Designing a minibinder for a SAM-dependent methyltransferase

The target was a SAM-dependent methyltransferase from Actinomycetes.

Target sequence: MVRPGGLVVAATINRFAGLHDTMRSGAYFEPANRLATSACVADGILRPASEQNLFTTAYFHLPAEVPVEFAAAGLEPRGQYGLEGAAWLLGVEERLDDPEQRALVLAALRAAESEPSLLGVSGHLLTSGTR

Starting binder sequence: HHFNTLIITIDDDDDDDDDVDVDIDGDDDVEEVVKFLKKVVKKNRDLDSIIDFLRLLFILSSSLGSYFSNDGSSPSSSAILLATLEKVIKLLDQ

All structures were modelled, and all effects on binding were predicted from them rather than measured.

The starting binder served as the reference. The first design changed L to I at position 6 and I to V at position 7. L6 paired with and rested against target A11, while I7 grazed the same target strand. Scoring placed the design level with the reference in predicted binding. I6 kept the backbone hydrogen bond, which probably mattered more than side-chain shape.

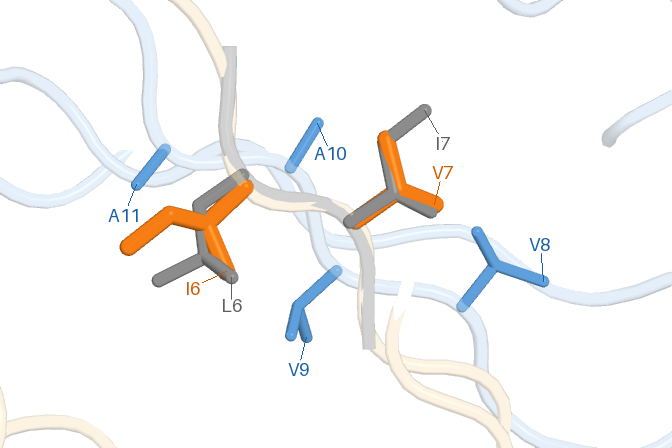
Changes at positions 6 and 7 beside target V8 to A11, with old side chains gray, new ones orange and target residues blue. Only one of the repeated predictions is pictured each time, with dashes for its possible hydrogen bonds; a bond that most other predictions lack is treated as absent in the text.

The next design changed I to F at position 10, L to F at 47 and D to S at 48. I10 paired with target L7, L47 touched target Y81, and D48 formed a salt bridge with target R110. The variant showed poorer predicted binding. F10 kept its pairing and F47 added target V9 and L126, but neutral S48 lost the bridge, a possible cause.

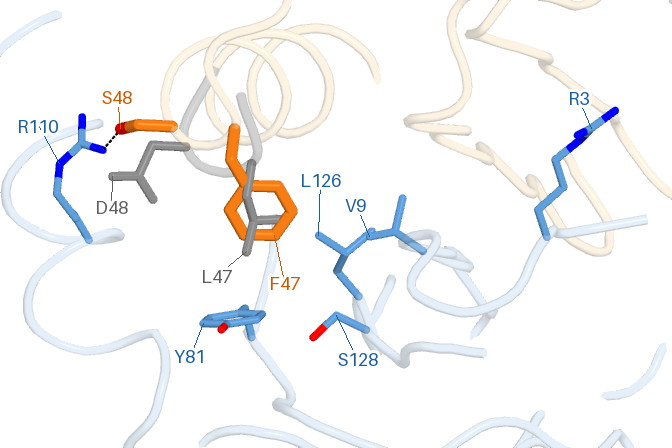
L to F at 47 and D to S at 48, with target V9, Y81, R110 and L126.

Another design changed L to I at position 60, Y to E at 67 and Q to E at 94. These sites respectively contacted target L96, target I13 and F60, and target R102. It was predicted to perform on par with the reference. I60 held its contact, E67 made none, and E94 turned a hydrogen bond into a salt bridge, perhaps offsetting that loss.

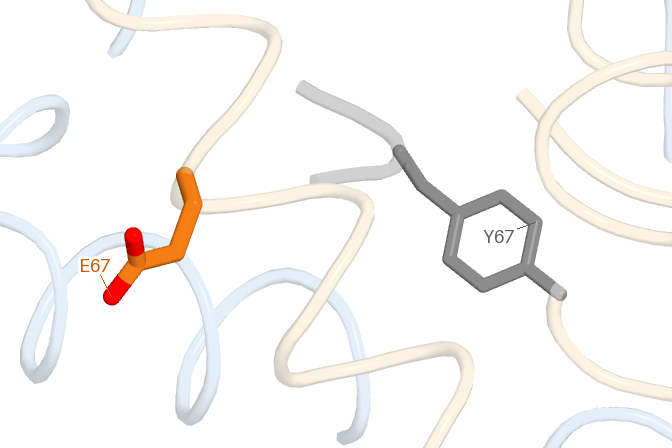
Y to E at 67, with the old binder overlaid on the new pose.

D to R at position 46 was combined with N to E at 70. D46 had no lasting target contact, and N70 only brushed target N33 and S50. The prediction was a probable wash. Neither new residue engaged the target. Binder D48 also lost its salt bridge, so that bridge was apparently not indispensable.

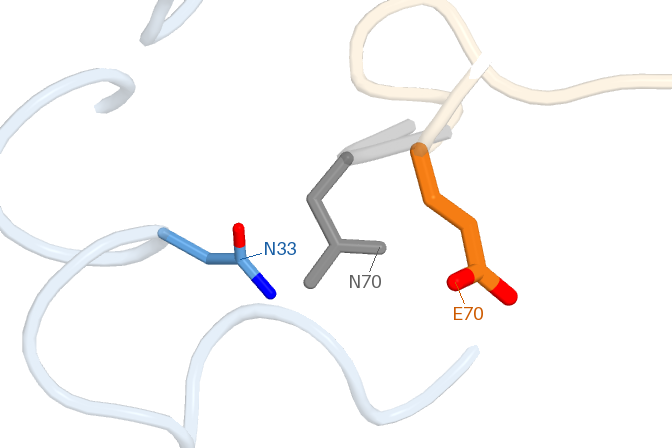
N to E at 70, near target N33.

Next came L to R at position 6, opposite target A11, and D to Y at 48, the partner of target R110. Scoring put predicted binding below the reference. R6 kept the backbone bond but lost side-chain contact. Y48 lay against R110 and hydrogen-bonded to target E113. Either a charge on the pairing strand or the missing acid could have been responsible.

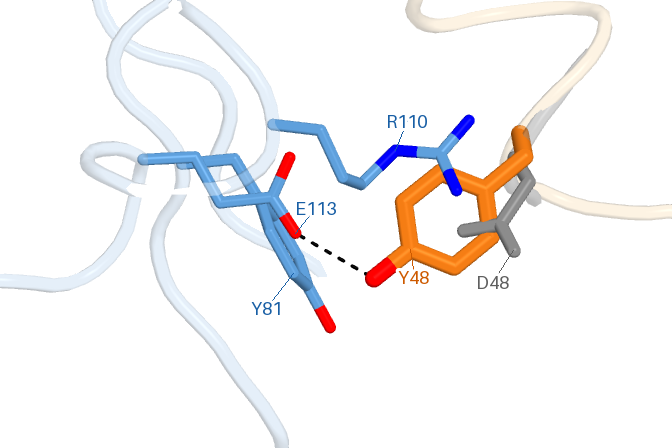
D to Y at 48, with target Y81, R110 and E113.

A further design changed N to Q at position 4, R to V at 55 and L to M at 56. N4 touched target A58 and Y59. R55 bonded to the target backbone at G82 and L83 and bridged to E113, while L56 met target L96, R102 and L106. Predicted binding was essentially unchanged. Q4 and M56 preserved their contacts, but V55 retained only target L83 and L106. Shedding arginine's repulsion from target R110 may have balanced the lost bonds.

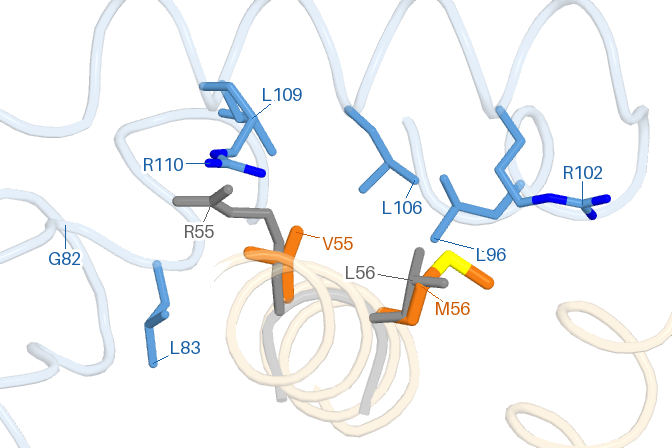
R to V at 55 and L to M at 56, with target L83, L96, L106 and R110.

The following design changed F to T at position 3, D to M at 12 and L to P at 91. F3 grazed target I13, D12 touched target G5, and L91 contacted target R102, partly through its backbone. It was predicted to perform worse than the reference. M12 still met G5, but T3 touched nothing and P91 scarcely reached R102. Proline may have distorted its helix, though that change was not isolated.

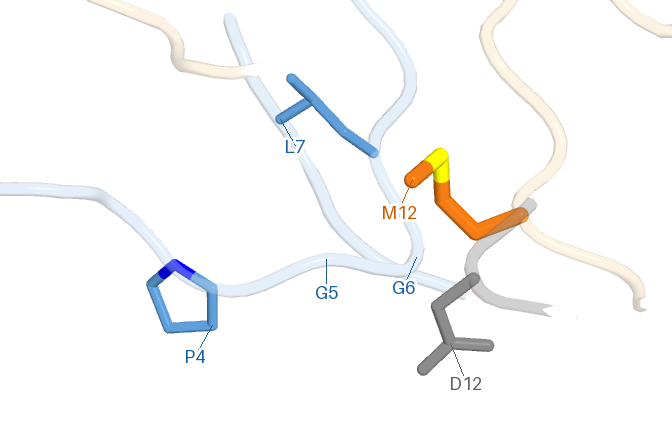
D to M at 12, beside target P4 to L7.

L to S at position 47 was tried with D to Y at 48 and G to D at 72. L47 and D48 engaged target Y81 and R110 respectively, while G72 had no partner. The prediction was a probable large impairment. S47 and D72 made no contact, Y48 only brushed target R102, and binder I51 also left Y81. Losing neighboring hydrophobic and charged anchors together may have loosened this end of the helix.

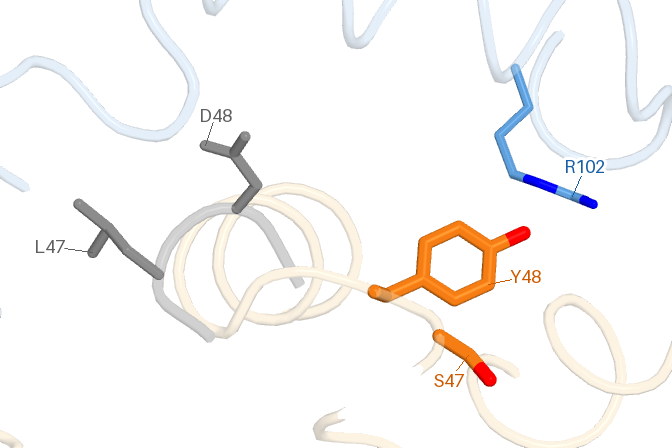
L to S at 47 and D to Y at 48 near target R102, with the old binder overlaid on the new pose.

Another design changed F to Y at position 58 and S to Y at 62. F58 lay against target L83, E84 and H124, and the S62 backbone bonded to target R24. Scoring left predicted binding level with the reference. Y58 added target A11, while Y62 hydrogen-bonded to target E84 and touched W88. Binder Y67 lost its contacts, possibly cancelling these gains.

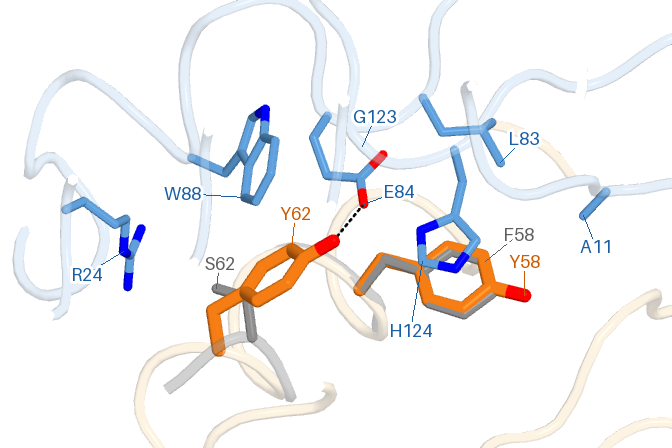
F to Y at 58 and S to Y at 62, with target A11, E84, W88 and H124.

F to W at position 68 was paired with N to T at 70. F68 covered a broad target patch including G18, T22, C40 and F60, whereas N70 was marginal. The variant showed about the same predicted binding. W68 covered less of the patch and T70 touched nothing, suggesting that a precise fit here mattered little.

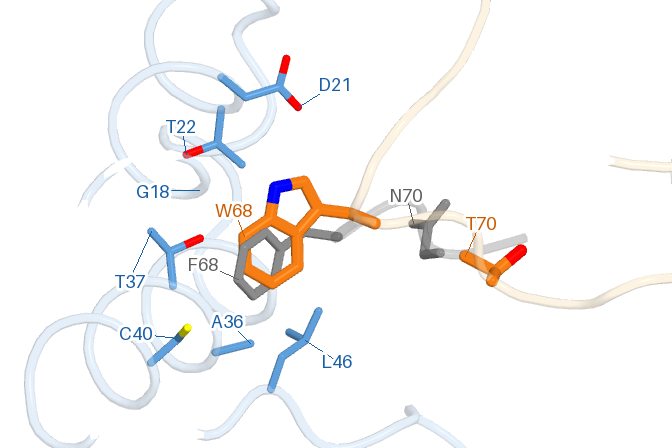
F to W at 68 and N to T at 70, with target G18, T22, T37 and L46.

The next design changed D to Q at position 46, L to T at 56 and F to K at 68. D46 was free, L56 sat against target L96, R102 and L106, and F68 occupied its broad patch. It was predicted to perform on par with the reference. T56 kept only glancing contacts, and Q46 and K68 had none. The contacts did not explain why so much could be lost without penalty.

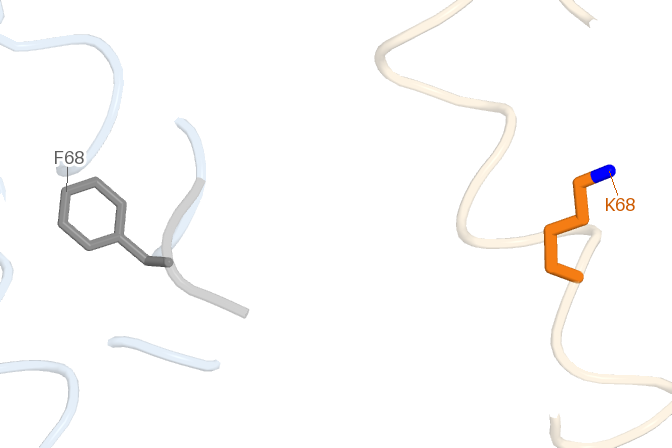
F to K at 68, with the old binder overlaid on the new pose.

H to N at position 1 accompanied K to E at 87. H1 had no partner, while K87 formed a salt bridge with target D97. The prediction was a probable wash. N1 grazed target Y59, and E87 put like charges close together. This ion pair probably contributed little, as is common when water screens charges.

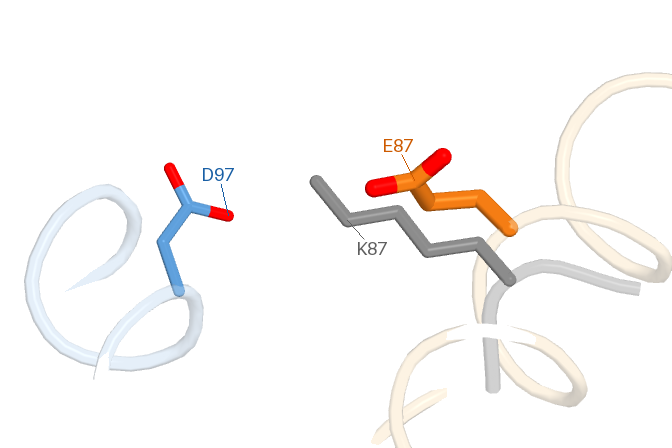
K to E at 87, near target D97.

A further design changed N to V at position 4, L to I at 6 and S to H at 62. The old residues contacted target A58 and Y59, A11, and R24 respectively. Scoring placed it above the reference in predicted binding, and all three changes were carried forward as the new reference. The pose shifted: the V4 backbone bonded to target H124, and binder F3 settled against target I13, A17 and D21. I6 stayed paired, and H62 engaged target E84 and W88. I6 and the similar contacts of Y62 had appeared in neutral designs, so the reseated N-terminus was a plausible but unproven cause.

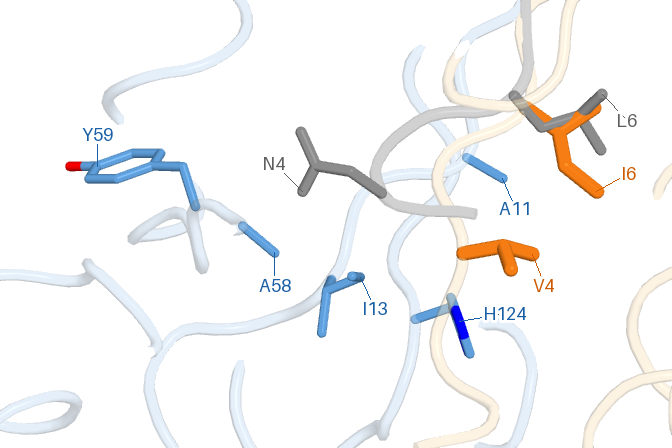
N to V at 4 and L to I at 6, with target A11, I13, A58, Y59 and H124.

The following design changed D to S at position 25, I to K at 51 and S to K at 66. In the new reference only I51 touched the target, at Y81, L83 and L126. Predicted binding was essentially unchanged. K51 kept those contacts and added a salt bridge to target E113, while S25 and K66 stayed free. Lysine's hydrocarbon stem probably substituted for isoleucine.

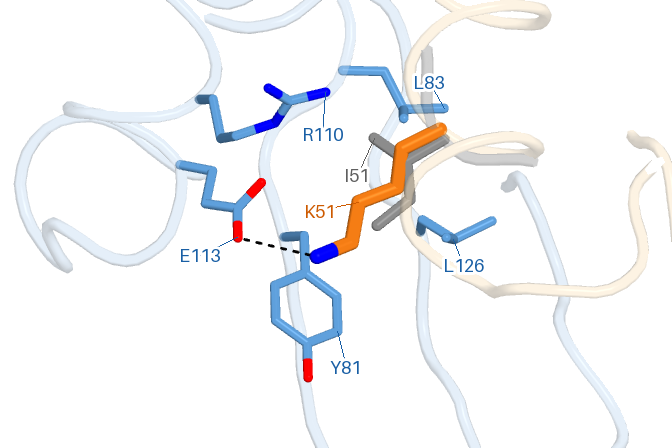
I to K at 51, with target Y81, L83, E113 and L126.

Next came I to K at position 10, D to S at 48 and S to N at 63, whose old residues met target L7, R110 and E93 respectively. The design was predicted to perform far worse than the reference. N63 kept its contact, K10 retained only backbone pairing, and S48 left the target. A charge beside nonpolar L7 may have compounded the loss of the acid.

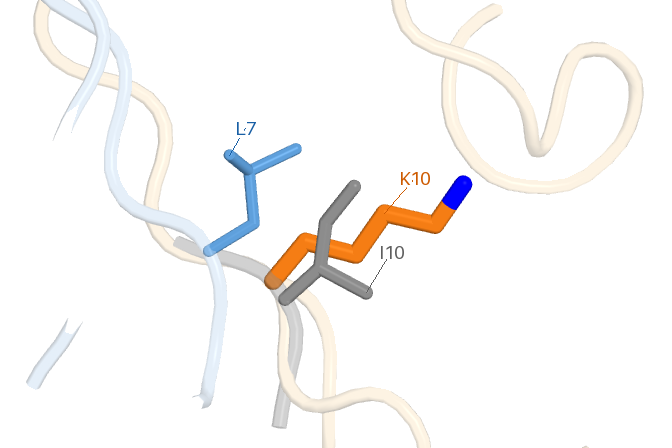
I to K at 10, beside target L7.

Another design changed I to V at position 10, opposite target L7, and V to F at 30, which had no target contact. The prediction was a probable improvement, and both changes were kept. V10 held the backbone bond without side-chain contact, and F30 stayed off the target. Valine suits strands, but the contacts did not explain the gain or assign it to either change.

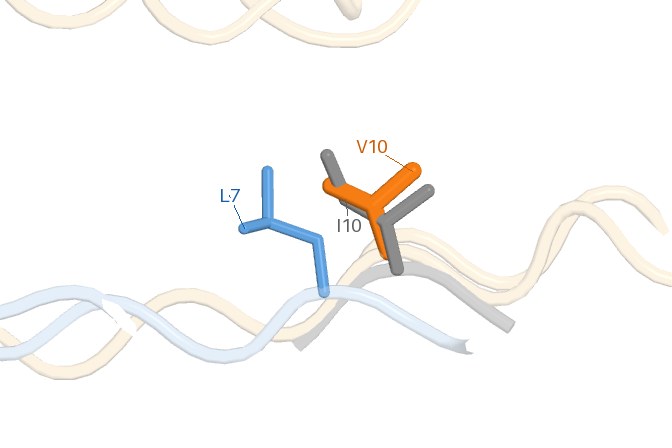
I to V at 10, beside target L7.

This design was the best overall, with a confidently modelled interface and better predicted binding than the start. It carried V4, I6, V10, F30 and H62.

Final binder sequence: HHFVTIIITVDDDDDDDDDVDVDIDGDDDFEEVVKFLKKVVKKNRDLDSIIDFLRLLFILSHSLGSYFSNDGSSPSSSAILLATLEKVIKLLDQ

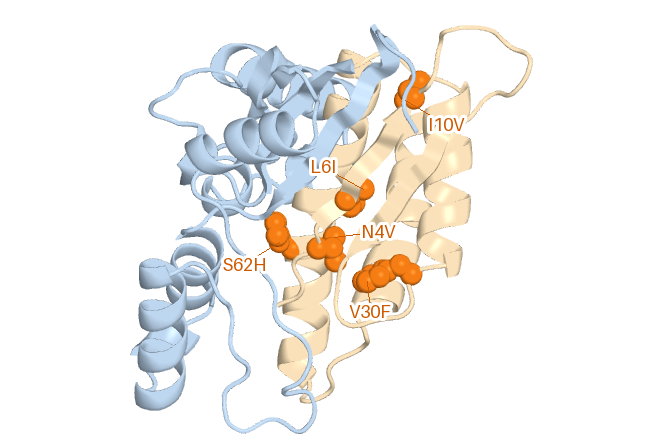
The final complex, with the target pale blue, the binder pale orange and changed side chains as orange spheres.

The predictions favored a binder strand pairing with target A11, V9 and L7 through β-branched hydrophobic residues at positions 6, 8 and 10. Ahead of it, aromatic F3 lay among target I13, A17, F60 and W88, and V4 bonded to target H124. Along the binder helix, they favored a hydrophobic residue at 47 against target Y81, an acid at 48 near target R110, and aromatic rings at 58 and 62 around target E84. Binder positions 51, 55, 56, 67, 68 and 87 appeared tolerant.

The changes to avoid, each seen only in combination, were a positive charge at 6 or 10, phenylalanine at 10, serine at 47, proline at 91 and, above all, replacement of D48, since every design lacking that acid was predicted to bind worse.